The target was FAD assembly factor SdhE from Alphaproteobacteria: MKNNNYKQKLIKKLKYRSIYSGSKESDFILSNFAKKNLNNLSISELESYEKFLTLGDVNIWNWVSKNETTPFFEDQNYVKFILLMRNN

The starting binder was an antibody Fv: VH: EVQLVESGGGLVKPGGSLRLSCAASGFTFSKSDMHWVRQAPGKGLEWVSSISGSGGSIYYADSVKGRFTISRDNSGNSLFLQMNSLRVEDTAVYYCARDRLVLPRSGDVEAKINWGQGTLVTVSS VL: QSVLTQTPSASGTPGQRVTISCSGSRSNSGNYELYWFQQFPGAAPQLLIYRGNKRASGVPARFSGSKSDTSASLAISGLRSEDEAHYYCAALNLLRDRWVFGGGTKVTVL

Computed backbone of the complex, before any changes:
């Protein structure tokens, strides 16, 4: 069973990766999302966010801004992340 | 065709237990979030519990926390609600509901929400 | 989460416009999606409106939704006898996958 120590390490890692370099637009969106939300995510949602970040900050910005078409996502959490980012 | 069929409702005395089932078909069950929503006779809709597609995220209303357990069997396309320590105020029709968000290539998000027919739970002395 | 407040009833004659209000929720408005459900007597609810203003597939254009930070409205234009039902607003908190329902509005067609 994953514990609170695991969760806190994951949050810290994902906050860092959300701030860490990319375009100025993607850094703002990702850091703002992380600041507002990561402490409130379940472990499962945090693990989905980790995988989501691997898709690349340029791609993420283009999907959030509707600059490019969004691929079909198997993980419904990716859709939720994009919606939350668009709403903020 | 999406179908959700609840079963397991019935009459039970206060303090008793029931296990509700919801059989799903017509969609990829493991990719949809699932919910239990109840409706007391003559009253409005009340959210009870939710479970993510993978089963990794689970949430309960405060009124049922500690007494009810939601679960799913993705290989058997089934959603469950184990209800323990039942009270008279738990009397309701219990619905299962499917929730899937789809993000199309060039449009806004689409929501796919489907409800079962409900199963009646009556908690009475 | 905040309570969603609906007036308990509304009525109109055939052809009229009926508006149903739904109020509540504040600091988390960006974290929720707003829905409207229609429920006929003895039947399960059905999705009518999602994201506050988008009609679900097959819903007639005479149903329309609107929203602001703390409130939402459902309008039924050209009211018909088959629109007599209960209508529920609902908010889905996307972060925690939970629903908050309004108390419902019974629409009566006179």

The site comprised SdhE's Thr69–Glu74 loop, the following helix bearing Val79, Lys80, Leu83 and Leu84, and a patch around Ser42. Antibody residues are marked HC (heavy chain) or LC (light chain) and numbered sequentially along each; unmarked residues are SdhE's. All structures and binding effects here are a computational model's presumably sensible guesses, not measurements.

## Mutant 1

Phenylalanine went in place of HC Gly56, which grazed Ser42 and Ser44, and lysine in place of HC Arg105, which rested against Thr69. The pair was predicted to weaken binding greatly. No reliable pose emerged; lysine preserved the charge, so crowding by phenylalanine was one possibility.

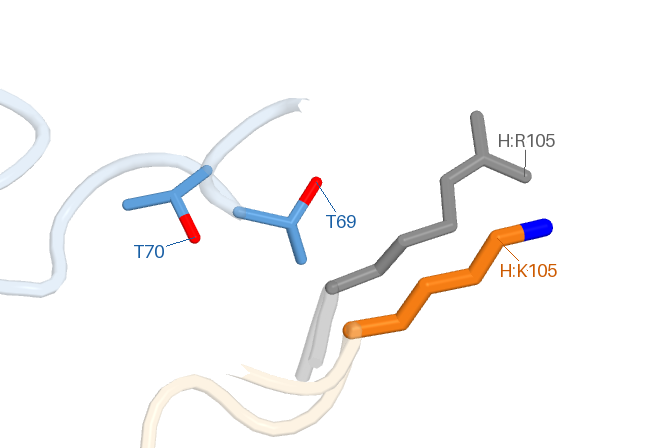
Lysine (orange) in place of HC Arg105 (gray), with SdhE's Thr69 and Thr70 (blue). Here and below, any dashes link polar atoms that lie close in one sampled model; some don't hold up in repeat predictions, and the text doesn't count them.

## Mutant 2

This mutant had alanine in place of HC Asp33, which hydrogen-bonded to Gln76 and salt-bridged Lys80, and phenylalanine in place of LC Leu94, which lay against Leu83 and Leu84. It was expected to be a much weaker binder. Its placement was uncertain; lost charge pairing or an ill-fitting ring could have been responsible.

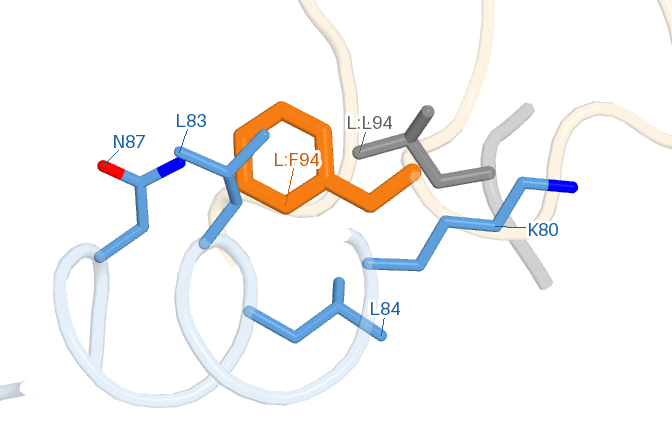
Phenylalanine in place of LC Leu94, with Leu83 and Leu84.

## Mutant 3

Leucine went in place of HC Pro104, which lacked steady contacts, and valine in place of LC Gly30, whose backbone hydrogen-bonded to Asn87. These edits were predicted to strengthen binding, and this mutant became the incumbent, the base for further edits.

The backbones of HC Leu104 and HC Arg105 now hydrogen-bonded to Thr70, HC Leu103 traded Ile82 for Phe73, and HC Asp108 salt-bridged Lys66. LC Val30 kept the Asn87 bond. Removing proline, which restricts the backbone and lacks an amide hydrogen, plausibly let the loop settle, though neither edit was tested alone.

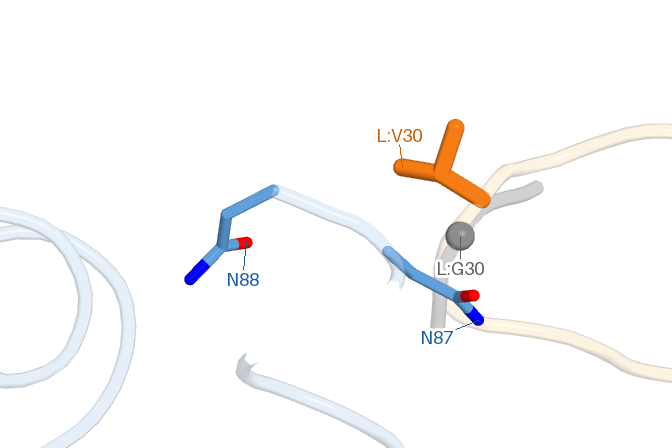
Valine in place of LC Gly30, with Asn87 and Asn88.

## Mutant 4

The edits put leucine in place of both HC Asp33 (paired with Lys80) and HC Gly56 (near Ser42), lysine in place of HC Arg105 (backbone bonded to Thr70), and threonine in place of HC Gly107 (backbone bonded to Arg86). Binding was predicted to weaken sharply. No dependable complex resulted, perhaps partly because leucine cannot form a salt bridge.

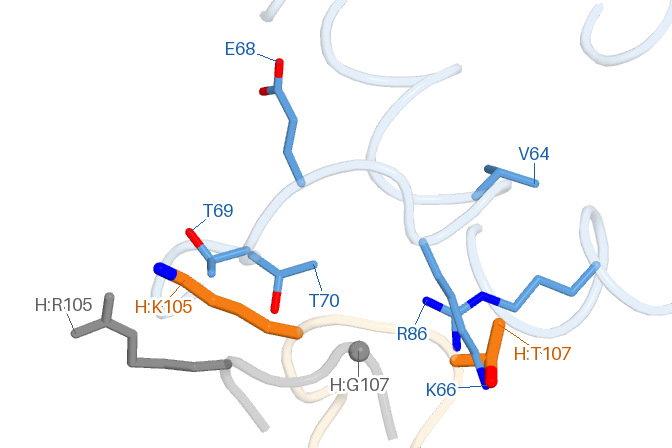
Lysine in place of HC Arg105 and threonine in place of HC Gly107, overlaid on the incumbent's pose, with Thr70 and Arg86.

## Mutant 5

Aspartate went in place of HC Leu104 and tyrosine in place of HC Gly107, whose backbones bonded to Thr70 and Arg86 respectively. Alongside came alanine in place of HC Val109 (against Val79 and Leu83) and tyrosine in place of LC Leu94 (against Leu83 and Leu84). A far weaker binder was expected. The pose was unresolved, but both shrinking and enlarging side chains around Leu83 might have spoiled hydrophobic packing.

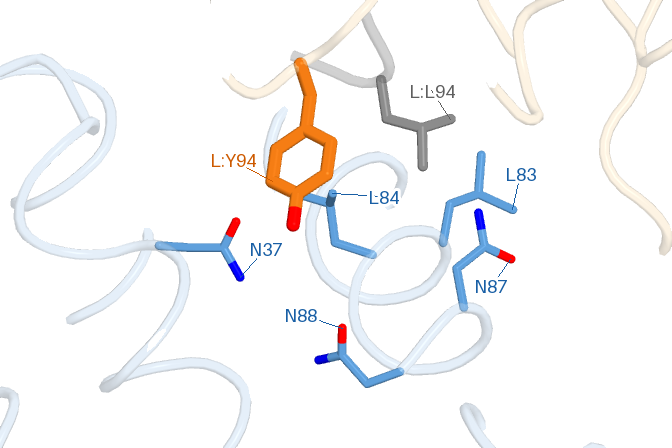
Tyrosine in place of LC Leu94, overlaid on the incumbent's pose, with Leu83 and Leu84.

## Mutant 6

This mutant carried asparagine in place of both HC Ser57 (hydrogen-bonded to Ser42) and LC Leu95 (against Leu41 and Leu84), and glycine in place of both HC Arg105 (backbone bonded to Thr70) and LC Arg51 (brushing Leu83). The combination was predicted to weaken binding severely. Contacts could not be trusted; a floppier loop or lost hydrophobic surface may have contributed.

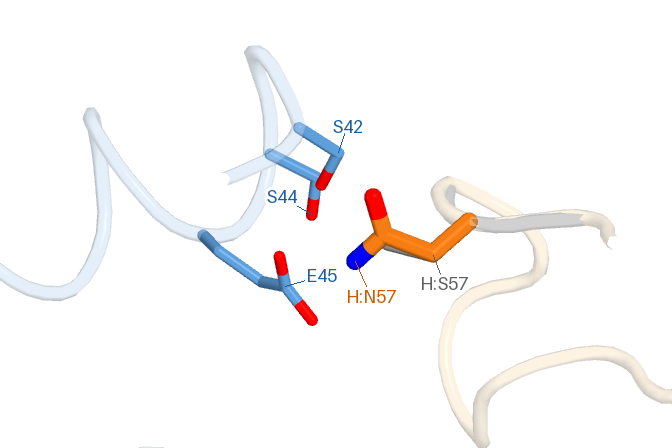
Asparagine in place of HC Ser57, overlaid on the incumbent's pose, with Ser42, Ser44 and Glu45.

## Mutant 7

Aspartate went in place of HC Leu101, which touched Val79, and isoleucine in place of HC Leu103, which touched Thr70, Phe73 and Val79. The result was expected to be a much weaker binder. It found no convincing pose. Burying a charge against Val79 seemed costly, although isoleucine's different branching could also have mattered.

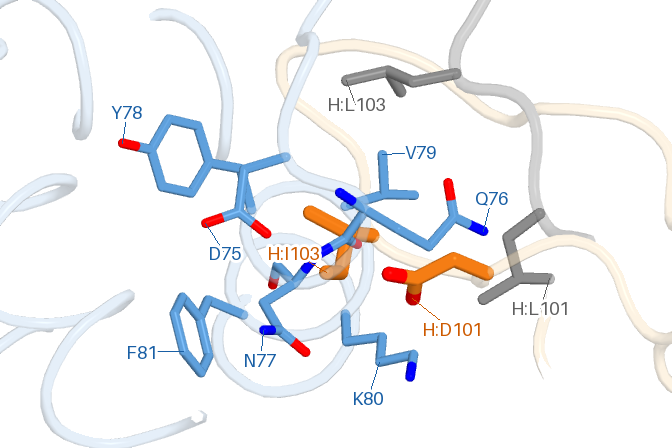
Aspartate in place of HC Leu101 and isoleucine in place of HC Leu103, overlaid on the incumbent's pose, with Gln76, Val79 and Lys80.

## Mutant 8

Here asparagine stood in place of HC Asp33, Lys80's partner, and valine in place of LC Leu94, which met Leu83 and Leu84. Together they were predicted to weaken binding greatly. The geometry remained uncertain, but similar residues need not be equivalent: asparagine lacks aspartate's charge, and valine lacks leucine's reach.

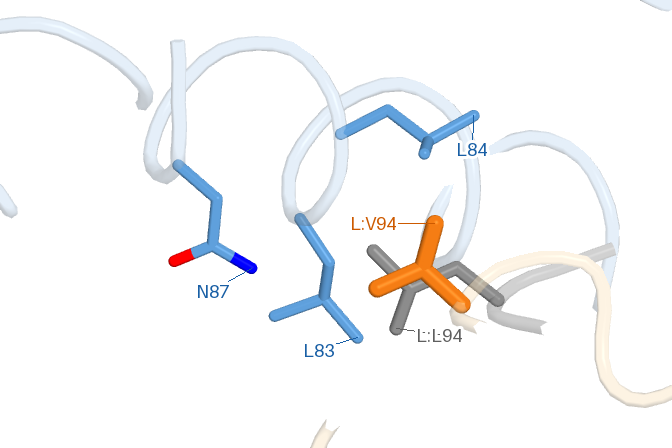
Valine in place of LC Leu94, with Leu83, Leu84 and Asn87.

## Mutant 9

Glycine went in place of HC Asp33, which paired with Lys80, and tyrosine in place of LC Glu33, which skimmed Asn87. This was expected to be a far weaker binder. No clear arrangement emerged. Losing the salt bridge was again a plausible cause, inseparable from the added tyrosine.

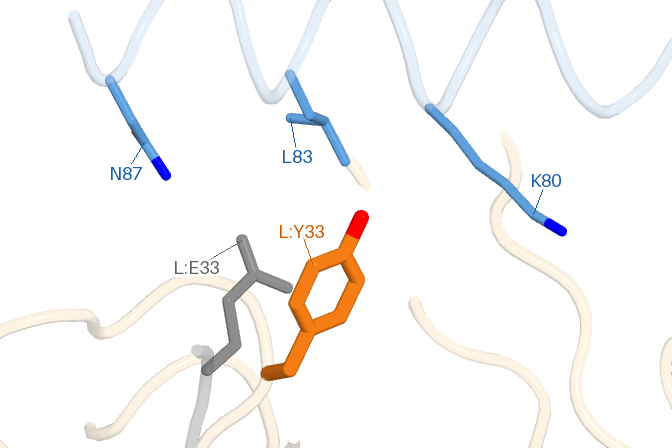
Tyrosine in place of LC Glu33, overlaid on the incumbent's pose, with Lys80, Leu83 and Asn87.

## Mutant 10

Aspartate went in place of LC Asn31 (against Leu84) and glutamate in place of HC Asp108 (paired with Lys66). Alanine in place of HC Gly53 and serine in place of LC Ala56 changed positions without steady contacts. The set was predicted to strengthen binding, and all four edits entered the incumbent.

LC Asp31 formed a salt bridge with Lys36, HC Glu108 kept the one with Lys66, and the other two still made no lasting contact. HC Asp33 regained a Gln76 hydrogen bond, and the LC Leu95 backbone gained one to Lys80. The new charge pair offered a likely explanation, but was never isolated.

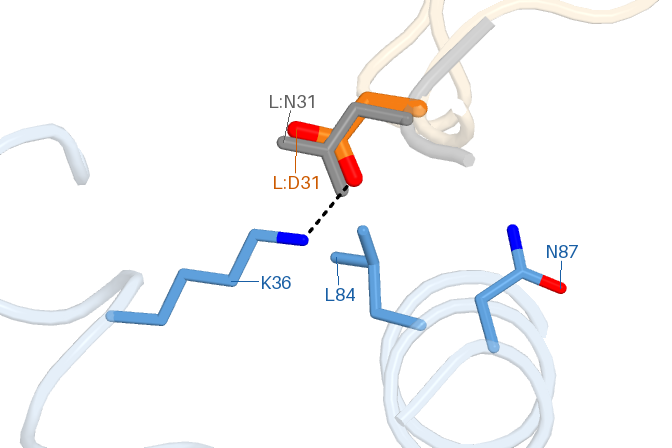
Aspartate in place of LC Asn31, with Lys36, Leu84 and Asn87.

## Mutant 11

The edits were lysine in place of HC Val102, which had no stable contact, and serine in place of HC Gly107, whose backbone bonded to Arg86. They were predicted to weaken binding sharply. HC Lys102 found no partner, and HC Ser107 leaned on Lys66 instead of bonding to Arg86. HC Tyr59 gained a hydrogen bond to Glu45, but HC Asp33 lost its Gln76 bond and HC Leu101 its packing against Gln76 and Val79, suggesting a shifted loop.

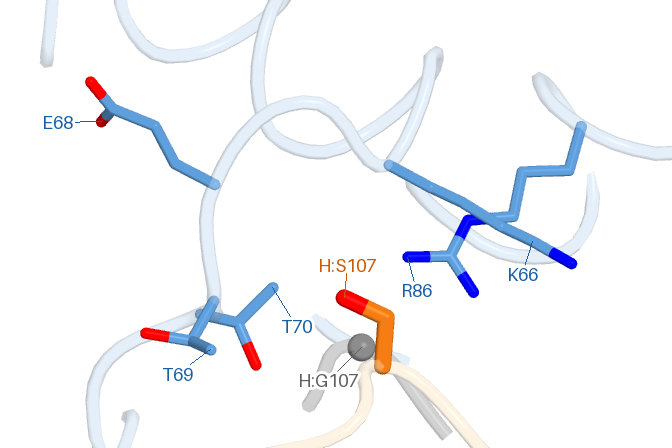
Serine in place of HC Gly107, with Lys66 and Arg86.

## Mutant 12

Asparagine went in place of HC Leu103, nestled among Thr70, Phe73 and Val79, and glutamate in place of LC Asp31, Lys36's partner. The mutant was expected to be a much weaker binder. It could not be placed reliably. Glutamate retained the charge, so suspicion fell more on polar asparagine in a largely hydrophobic patch.

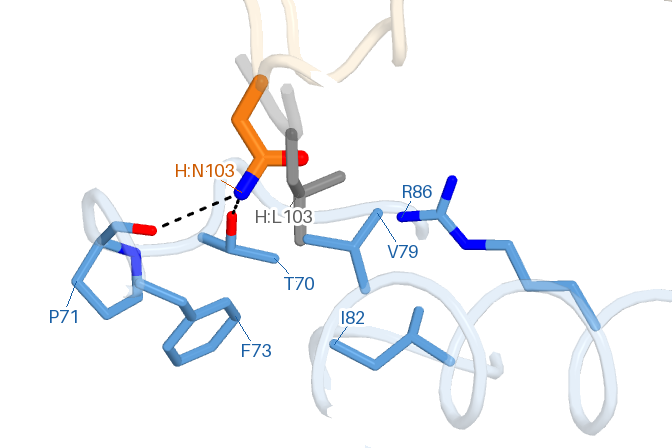
Asparagine in place of HC Leu103, with Thr70, Phe73 and Val79.

## Mutant 13

This mutant had glutamate in place of HC Asp33 (bonded to Gln76 and Lys80) and aspartate in place of HC Gly107 (backbone bonded to Arg86). Binding was predicted to weaken greatly. HC Glu33 kept only the Lys80 bridge, HC Asp107 touched Lys66 and salt-bridged Arg86, and HC Tyr59 bonded to Glu45. However, HC Leu101 lost its packing against Gln76 and Val79, and HC Leu103 lost Phe73. The extra salt bridge apparently could not repay the lost packing.

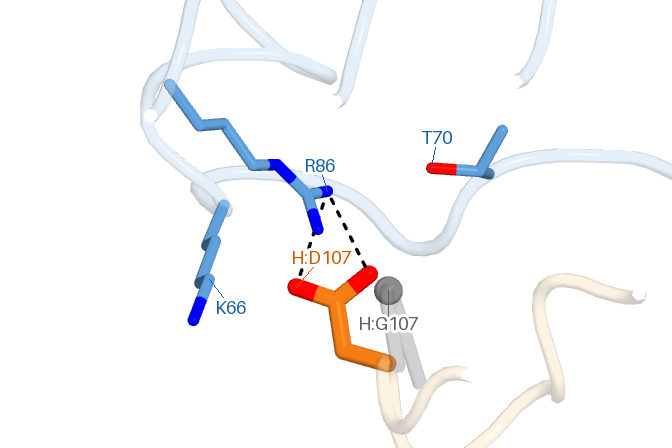
Aspartate in place of HC Gly107, with Lys66, Thr70 and Arg86.

## Mutant 14

Arginine went in place of HC Gly56, beside Ser42 and Ser44, and tyrosine in place of HC Leu103, against Thr70, Phe73 and Val79. A far weaker binder was expected. Either larger side chain might have clashed, but no trustworthy pose showed which.

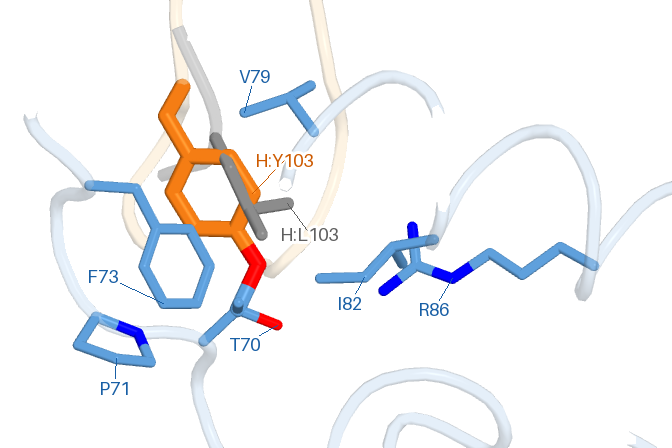
Tyrosine in place of HC Leu103, with Thr70, Phe73 and Val79.

## Mutant 15

The edits put asparagine in place of HC Asp33 (bonded to Gln76 and Lys80), proline in place of HC Ser57 (bonded to Ser42), aspartate in place of HC Gly107 (bonded to Arg86), and alanine in place of HC Val109 (against Val79 and Leu83). They were predicted to weaken binding severely. With several contacts altered and no settled pose, the cause stayed unclear.

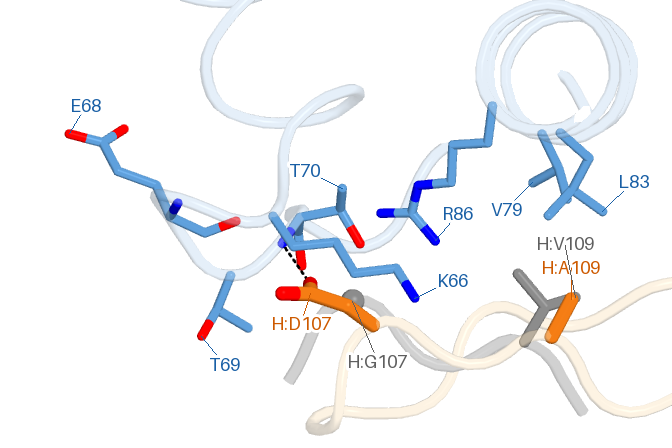
Aspartate in place of HC Gly107 and alanine in place of HC Val109, with Val79, Leu83 and Arg86.

## The final design

Mutant 10, which inherited mutant 3's edits, was the best overall. It was expected to be a much stronger binder than the starting antibody, with moderate confidence in its modelled interface.

Its sequence was: VH: EVQLVESGGGLVKPGGSLRLSCAASGFTFSKSDMHWVRQAPGKGLEWVSSISASGGSIYYADSVKGRFTISRDNSGNSLFLQMNSLRVEDTAVYYCARDRLVLLRSGEVEAKINWGQGTLVTVSS VL: QSVLTQTPSASGTPGQRVTISCSGSRSNSVDYELYWFQQFPGAAPQLLIYRGNKRSSGVPARFSGSKSDTSASLAISGLRSEDEAHYYCAALNLLRDRWVFGGGTKVTVL

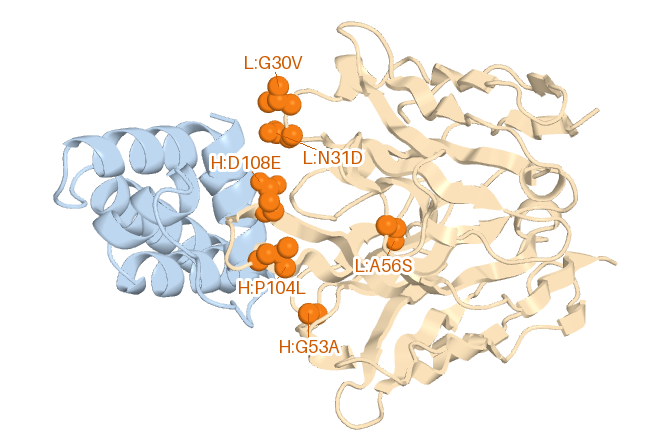
The final complex, with SdhE pale blue, the antibody pale orange and changed side chains as orange spheres.

The predictions favored an aliphatic center: HC Leu101, HC Leu103 and HC Val109 around Val79, with LC Leu94 and LC Leu95 covering the Leu41, Leu83 and Leu84 patch. They also favored complementary charges, pairing HC Asp33 with Lys80, HC Glu108 with Lys66, LC Asp31 with Lys36 and HC Lys31 with Glu74. Backbone hydrogen bonds tied HC Leu104 and HC Arg105 to Thr70, HC Gly107 to Arg86, and LC Val30 to Asn87.

They disfavored mutants that replaced HC Asp33, enlarged HC Gly56 or HC Gly107, or made the central leucines polar, aromatic or differently branched. Because edits always came in groups, these preferences remained inferences about individual positions.